# Editing a minibinder against an SH3b domain-containing protein

The target was an SH3b domain-containing protein from Streptomycetaceae.

Target sequence: MTDSITTRDTRDDGTQDTTATEAAVLALAAVSYPVVAQVNVRSGPGTSYAKVGTLAAGSMVTIGCQTPGQTVVGPLGTSNVWDRIGSGRYVSDTYVRTGSDGYVAPRC

Starting binder sequence: NSSIPPEDRRIMAELARRQLAGPGGRRTMRELRRRVEASGDPEAIRRFRRVLLADPDDAARAMREFLAYLEQ

Modelled complex:
Amino acid sequence: MTDSITTRDTRDDGTQDTTATEAAVLALAAVSYPVVAQVNVRSGPGTSYAKVGTLAAGSMVTIGCQTPGQTVVGPLGTSNVWDRIGSGRYVSDTYVRTGSDGYVAPRC
Amino acid sequence: NSSIPPEDRRIMAELARRQLAGPGGRRTMRELRRRVEASGDPEAIRRFRRVLLADPDDAARAMREFLAYLEQ
């Protein structure tokens, strides 16, 4: 009997509610950014899409994904990048202080 | 009639053109804003504020008007 040193521990003390733990980890990893001026929220990546809301300066948003759309001259620069901040909720990246000219989230 | 020295106006106009021509980096816009604020020229400041507060549909036109002021 030469295999007695193998420990079969299929249960770790960290097995509590894996689904809630995964959601908590994703929430903790989420980065939010401030909007630097009042901005319209659009249903898609351009001003031709319906206005579905507004955000005040200083509002914090989480960027789920980013996609090219209408080019906007905004307070932070000129860009065709739009930030998806919720289902059917887009804002021009030129209003969101990410500190980067590139993508900071996955492409949509 | 601008009170901004000609070389400073040229630099600011180049930064504004970069914003109009396509993607203009955040550093370039921050530099333009800094130069406008430091210029002490009330008309330049007023026109640039119009850019910062414009709706996205109007912002490019406001920037073109600001550029035209600098190049007079």
């Amino acid at each position: 009997m030469t295999d007695s040193i193998t420990t079969r521990d299929t249960r770790d003390d960290g097995t509590q509610d894996t689904t809630a733990t995964e959601a908590a980890v994703l929430a903790l990893a989420a980065v939010s950014y401030p909007v630097v001026a009042q901005v319209n929220v659009r249903s898609g990546p351009g001003t031709s899409y319906a206005k579905v809301g507004t955000l005040a300066a200083g509002s914090m948003v989480t960027i789920g994904c980013q996609t090219p759309g209408q080019t906007v001259v905004g307070p932070l620069g000129t860009s065709n990048v739009w930030d998806r901040i919720g289902s059917g909720r887009y804002v021009s990246d030129t209003y969101v202080r990410t500190g980067s000219d590139g993508y900071v989230a996955p492409r949509c | 009639n601008s009170s901004i020295p000609p070389e400073d106006r040229r630099i600011m106009a180049e930064l504004a053109r970069r914003q109009l021509a396509g993607p203009g980096g955040r550093r370039t816009m921050r530099e333009l804003r800094r130069r406008v604020e430091a210029s002490g020229d009330p008309e330049a400041i007023r026109r640039f504020r119009r850019v910062l507060l414009a709706d996205p549909d109007d912002a490019a036109r406001a920037m073109r008007e600001f550029l035209a002021y600098l190049e007079q």

All structures and binding effects described here were inferred by computation, and none was observed in an experiment.

## Binder helices 2 and 4

Round 1 changed R to W at position 26, in helix 2. The arginine had rested against target L76, S100 and D101, formed a salt bridge with D93, and hydrogen-bonded to the backbone of D93, V96 and S100. The edit was expected to reduce affinity greatly, and the variant could not be placed on the target with confidence. A rigid, uncharged ring was probably a poor substitute for a flexible, positive side chain among these acids and backbone oxygens.

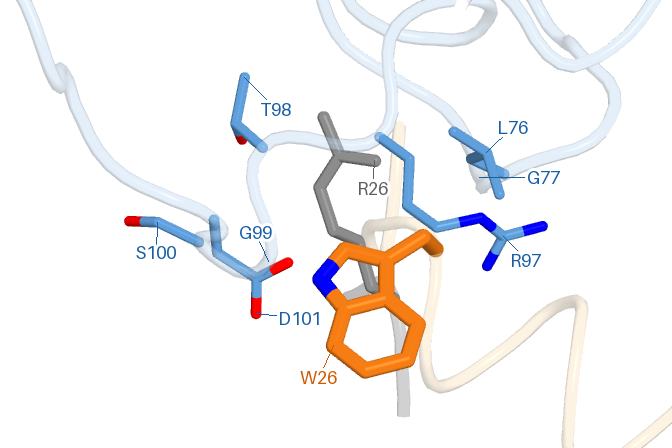
R to W at position 26, laid onto the parent's pose near target L76, S100 and D101, with the old side chain gray, the new one orange and target residues blue. In every panel, a dashed line is a polar contact in that particular model; the text goes by what most predictions agree on, which may be fewer bonds.

In round 2, the edit was A to V at position 60, where helix 4 just grazed target V73. The variant underperformed badly in silico and yielded no reliable complex. Valine is branched close to the backbone, so it may have crowded V73 or strained the helix.

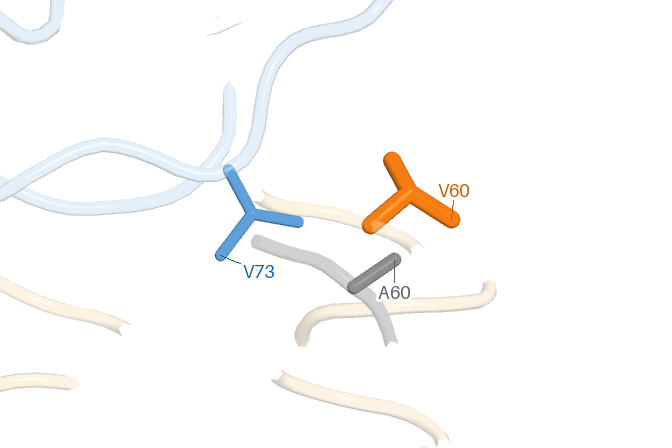
A to V at position 60, beside target V73.

Round 3 tried A to I at position 59, the neighboring alanine, which lay against target V73. This variant was far inferior by the score, again without a dependable binding mode. Together, the two rounds suggested that helix 4 approached the target too closely to accept larger, branched side chains.

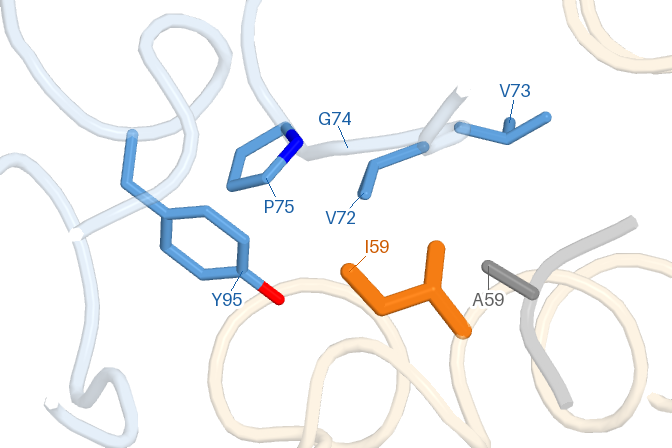
A to I at position 59, with target V72, V73, P75 and Y95.

Round 4 made the edit R to K at position 26, replacing the arginine that reached target L76, D93, V96, S100 and D101. Lysine outperformed it by a wide margin in silico, and this variant became the parent sequence. K26 kept the salt bridge to D93, the contact with L76 and the bonds to the D93 and V96 backbone, and added a hydrogen bond to T98. Nearby, the backbones of binder G25 and R27 bonded to target T78 and D101, respectively, although binder residues 54 to 56 lost some contacts. The slimmer positive tip may have let this stretch settle better in the starting design.

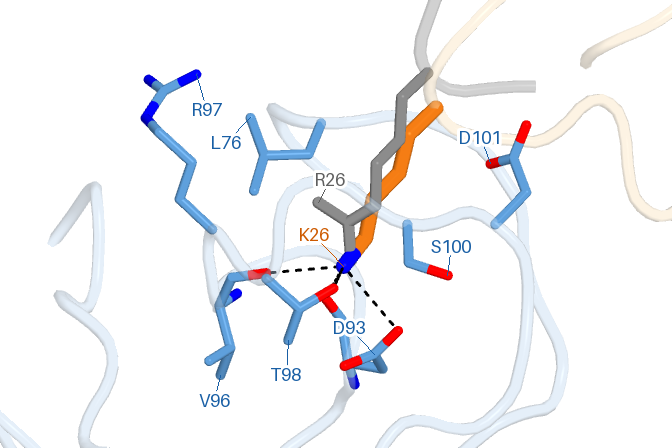
R to K at position 26, among target L76, D93, V96, T98 and D101.

## The end of binder helix 1 and the following loop

Round 5 changed Q to M at position 19, in helix 1. The glutamine had leaned on target T78 and hydrogen-bonded to it through both side chain and backbone. A large reduction in affinity was expected, and no convincing pose emerged. Methionine cannot reproduce the bonds of an amide, which this parent sequence may have depended on.

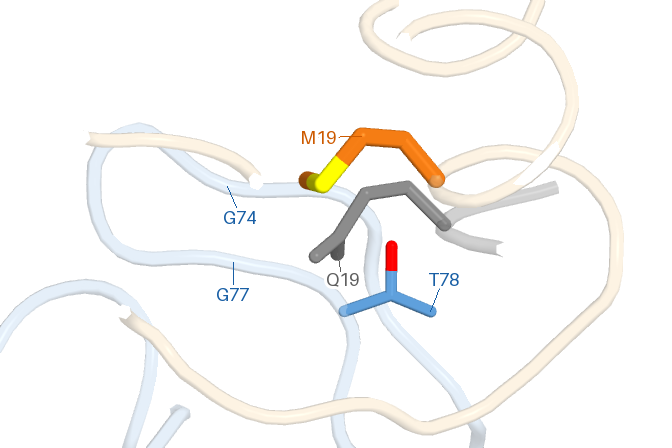
Q to M at position 19, near target G74, G77 and T78.

The edit in round 6 was P to A at position 23, a loop residue that only brushed target T78 and S79. By the score, the variant was far inferior. Alanine made no lasting contact, and binder G24 and G25 both lost their backbone hydrogen bonds to T78. Proline's ring restricts the backbone, so it had probably held the loop in a shape suited to that pairing.

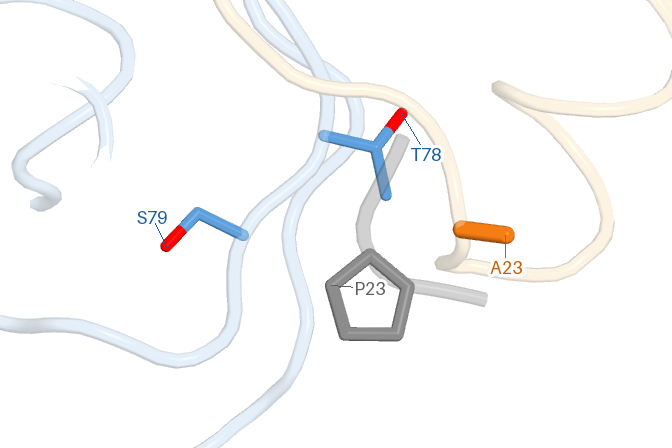
P to A at position 23, near target T78 and S79.

Round 7 tested P to S at position 23, replacing the same light touch on target T78 and S79. Serine underperformed in silico. It found no stable partner, and although binder P56 gained contact with target V72, the bond from G24 to T78 disappeared. A hydroxyl group apparently could not make up for the missing ring.

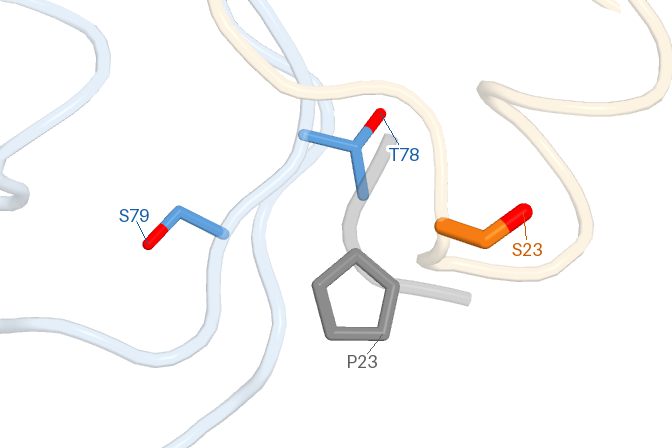
P to S at position 23, near target T78 and S79.

## Binder helix 3 and the loop into helix 4

Round 8 introduced D to Q at position 55. In the parent sequence, this loop aspartate had no persistent contact with the target. The edit was expected to enhance affinity and was carried forward alongside K26. Glutamine lay against target V39 and N40 and hydrogen-bonded to the backbone of Q38 and N40. It is longer than aspartate and can donate hydrogen bonds as well as accept them, which likely suited this exposed backbone. Elsewhere, binder Q19 gained contact with target G77 and M29 with P75. K26 traded its bond to the D93 backbone for one to S100, and G25 let go of T78.

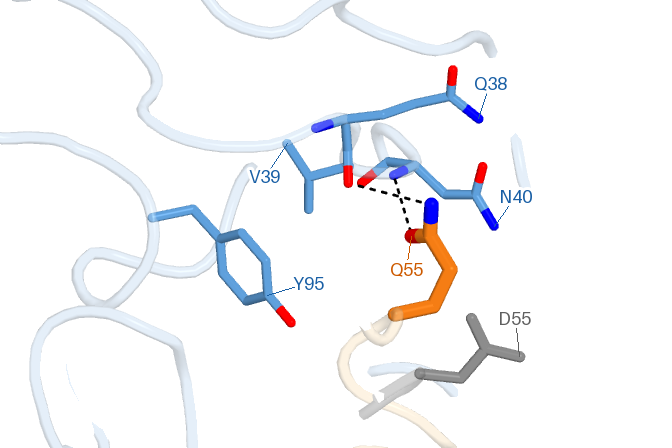
D to Q at position 55, with target Q38, V39, N40 and Y95.

Round 9 made the edit L to Y at position 52, where helix 3 sat against target P75. The variant fell far short of the parent sequence by the score. Tyrosine still touched P75, and binder P23 and D57 even gained contacts, while Q19 lost its contact with target G77. These shifts did not explain so large a drop, though the bulkier, more polar ring may have fitted less well.

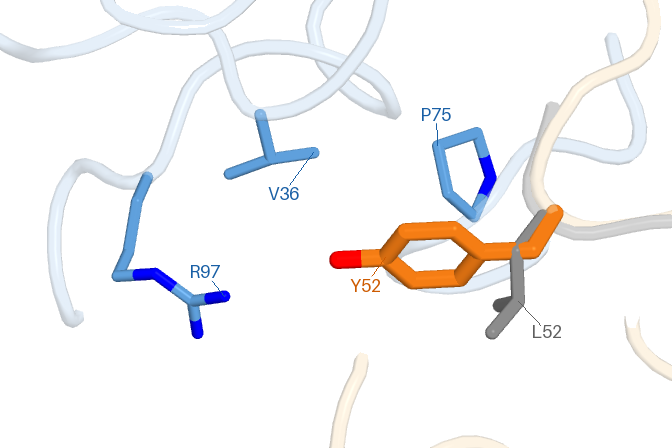
L to Y at position 52, with target V36, P75 and R97.

## Around target G77, T78 and D101

Round 10 repeated Q to M at position 19, now in a parent sequence carrying Q55. The glutamine touched target G77 and was still hydrogen-bonded to T78. This time methionine outperformed it in silico, and the edit was kept. M19 retained the G77 contact and the bond from its own backbone to T78, but gave up the side-chain bonds. Binder K26 also lost its bond to target V96, and M29 its contact with G77, so the contacts did not account for the gain. The only difference from round 5 was Q55, which may have anchored the binder well enough to make the amide at position 19 dispensable.

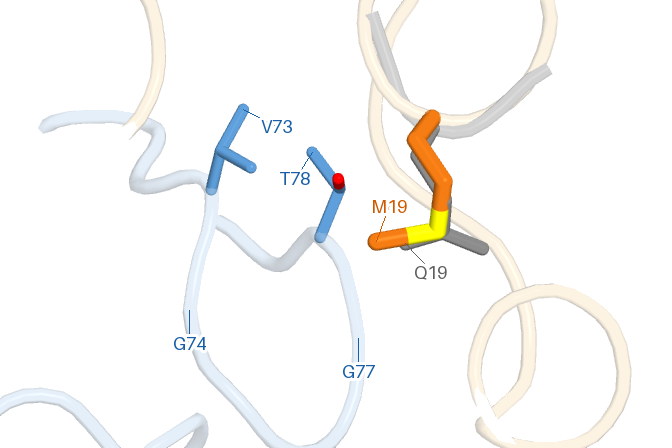
Q to M at position 19, with target V73, G74, G77 and T78.

In round 11 came P to G at position 23, whose proline by then rested on target T71 and S79. The edit was expected to reduce affinity. Glycine held neither contact, although binder K26 moved against target D101. Putting the most flexible residue in place of the most constrained one probably loosened the loop.

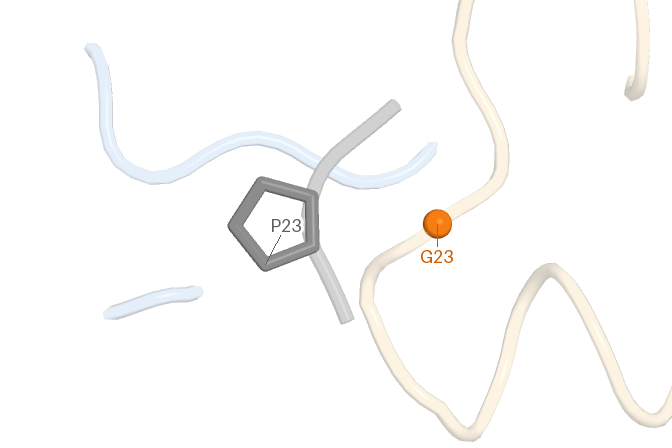
P to G at position 23, with the old binder laid onto the new pose and no target residue near enough to draw.

Round 12 changed G to L at position 22, a loop residue at the fringe of target T78. The variant underperformed heavily in silico. Leucine came no closer to a real contact with T78, and binder P23 lost its contact with target T71. Glycine allows backbone angles that other residues find costly, and the turn may have needed them.

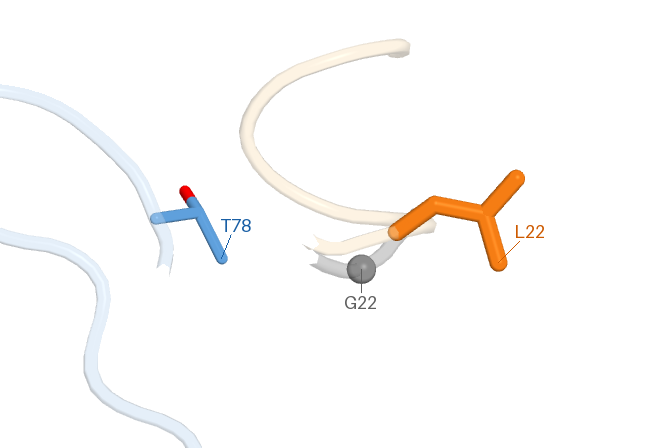
G to L at position 22, beside target T78.

Round 13 tried P to R at position 23, again replacing the ring that lay on target T71 and S79. The result was inferior by the score. Arginine made no consistent contact, and an added hydrogen bond from binder Q55 to target N40 did not compensate. Small, polar and charged replacements had all done worse, which pointed to proline's shape as the useful property.

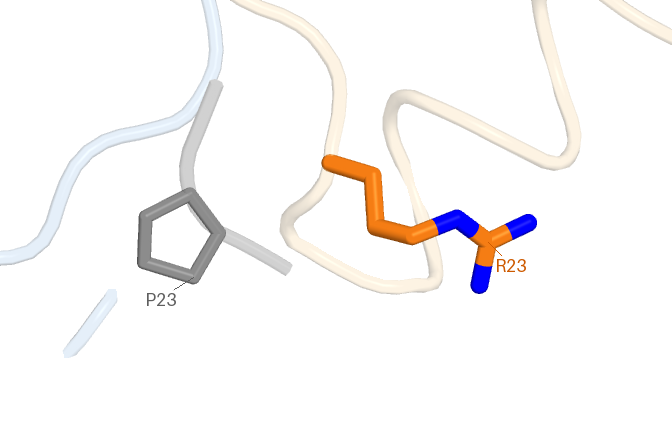
P to R at position 23, with the old binder laid onto the new pose and no target residue within drawing range.

The edit in round 14 was M to T at position 19. Methionine had been touching target G77, with its backbone bonded to T78. Affinity was expected to stay about the same, and M19 remained. Threonine kept the backbone bond but not the G77 contact, while binder M29 shifted from target P75 to G77. With Q55 present, the backbone bond seemed to be the constant feature here, leaving some freedom in the side chain.

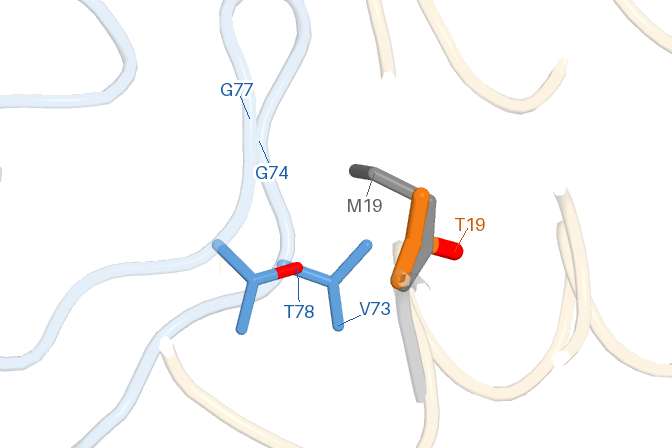
M to T at position 19, with target V73, G74, G77 and T78.

Round 15 made the edit L to K at position 20, a helix 1 residue in slight contact with target V73. The variant was far inferior by the score, and its position on the target was uncertain. A charge may have been unwelcome beside that nonpolar residue, or the leucine may have helped hold the binder's own helices together.

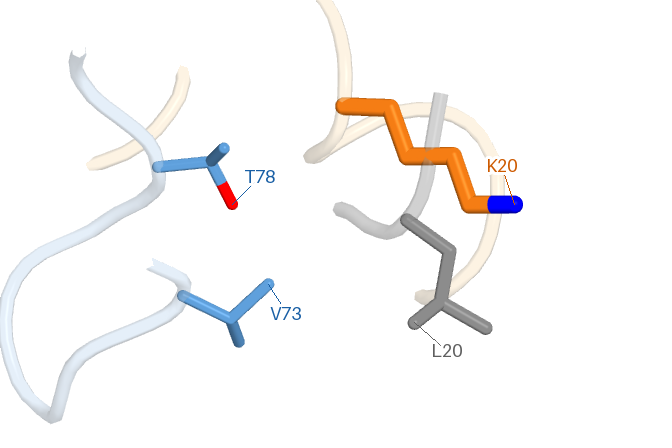
L to K at position 20, laid onto the parent's pose near target V73 and T78.

Round 16 tested G to H at position 25, a loop residue that scarcely reached target D101. The two sequences performed about equally in silico, so glycine stayed. Histidine hydrogen-bonded to D101, while binder K26 left target L76 to lie against S100 and D101. The new bond may have been offset by that shift, or by the cost of stripping water from polar groups.

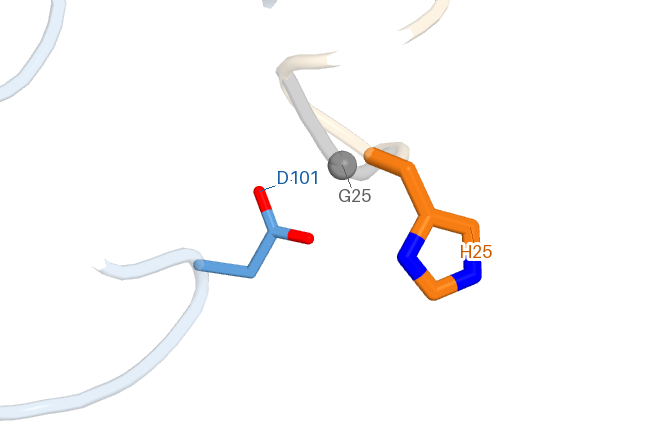
G to H at position 25, beside target D101.

Round 17 changed G to L at position 24, where the binder's backbone paired with that of target T78. A reduction in affinity was expected. The pairing survived, but binder A60 lost contact with target V73. Leucine gained no contact of its own, and it may have bent the loop enough to shift the distant helix 4.

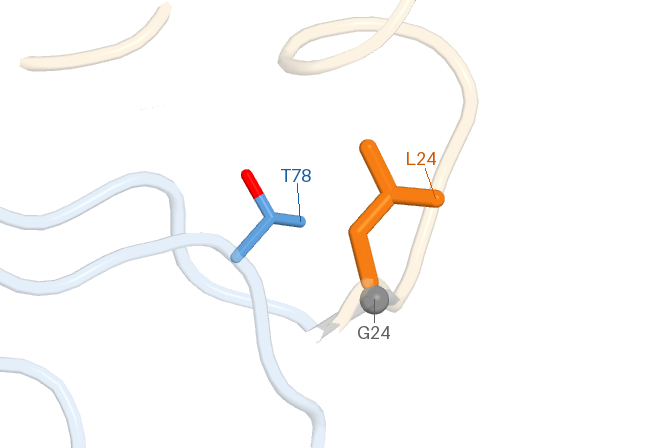
G to L at position 24, beside target T78.

## The polar side chains at binder positions 26 and 55

Round 18 made the reverse edit, K to R at position 26. The lysine touched target L76 and hydrogen-bonded to T98 and the S100 backbone, with its own backbone bonded to D101. The variant was on a par with the parent sequence by the score, and K26 was retained. Arginine formed a salt bridge with D93 and bonded to the backbone of D93, V96 and S100, but lacked the bond to T98. Lysine's large advantage in round 4 therefore seemed to depend on the rest of the binder. With M19 and Q55 in place, either positive residue served.

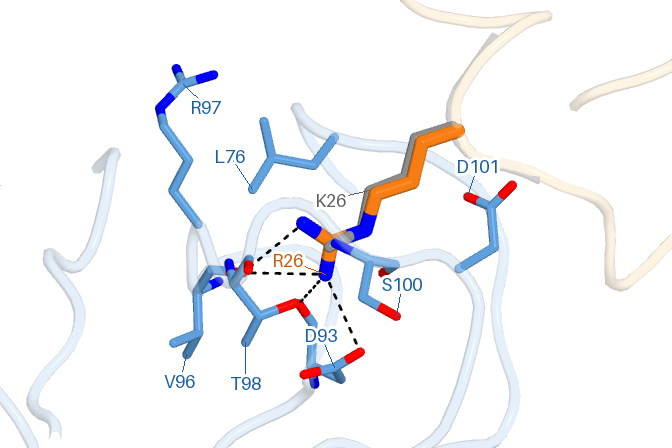
K to R at position 26, among target L76, D93, V96, T98, S100 and D101.

Round 19 changed Q to L at position 55. The glutamine had been lying on target V39 and N40 and bonding to the backbone of Q38 and N40. Leucine underperformed severely in silico, with no trustworthy complex. It offers similar bulk but no side-chain hydrogen bonds, so glutamine's value probably lay in its amide.

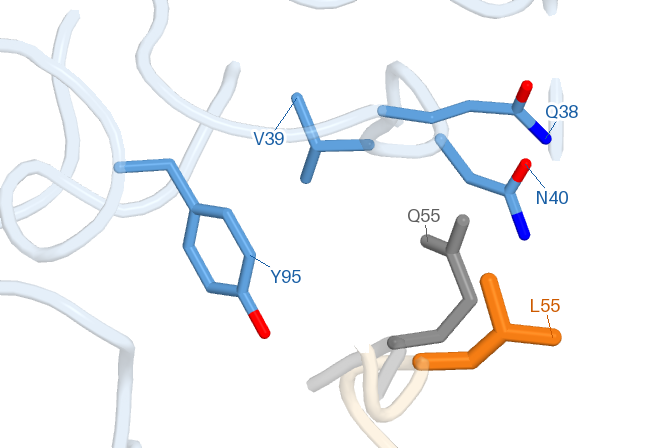
Q to L at position 55, laid onto the parent's pose near target Q38, V39, N40 and Y95.

## The interface as a whole

The best design was the parent sequence from round 10, combining R to K at position 26, D to Q at position 55 and Q to M at position 19. It was far superior to the starting design by the score, and its interface was predicted with confidence.

Final binder sequence: NSSIPPEDRRIMAELARRMLAGPGGKRTMRELRRRVEASGDPEAIRRFRRVLLAQPDDAARAMREFLAYLEQ

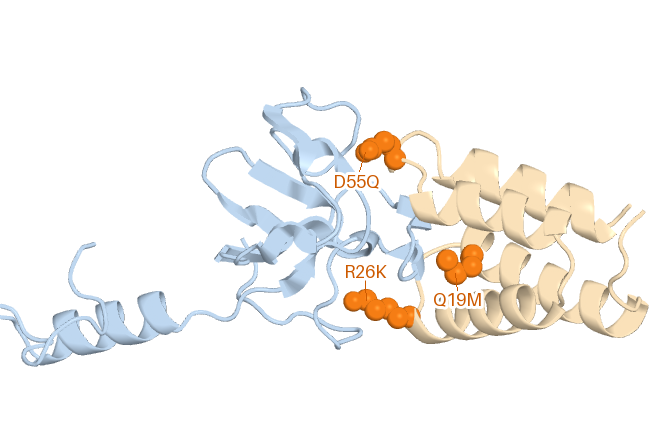
The whole final complex, with the target pale blue, the binder pale orange and the side chains that differ from the start shown as orange spheres.

The predictions favored two polar anchors. One was a long, positive side chain at binder position 26, lysine or, in the final background, arginine, reaching the target patch formed by D93 and residues 96 to 101. The other was glutamine at position 55, bonding to the backbone of target Q38 and N40. Tryptophan at 26 and leucine at 55 were strongly disfavored. Next to Q55, binder P56 rested on target V39, V72 and Y95, and D57 formed a salt bridge with R42, though neither position was edited.

Along target residues 71 to 79, the predictions favored a close fit and backbone pairing. Binder positions 19 and 24 bonded to T78 through their backbones, and the loop did best with G22, P23 and G24 intact. Methionine or threonine served at position 19 with Q55 present, whereas methionine had fared badly without it. Leucine was preferred at position 52 against target P75, as were alanines at 59 and 60 against V73. The changes to avoid were added bulk at those three positions, a positive charge in place of L20, and any of the tested replacements in the glycine-proline-glycine turn.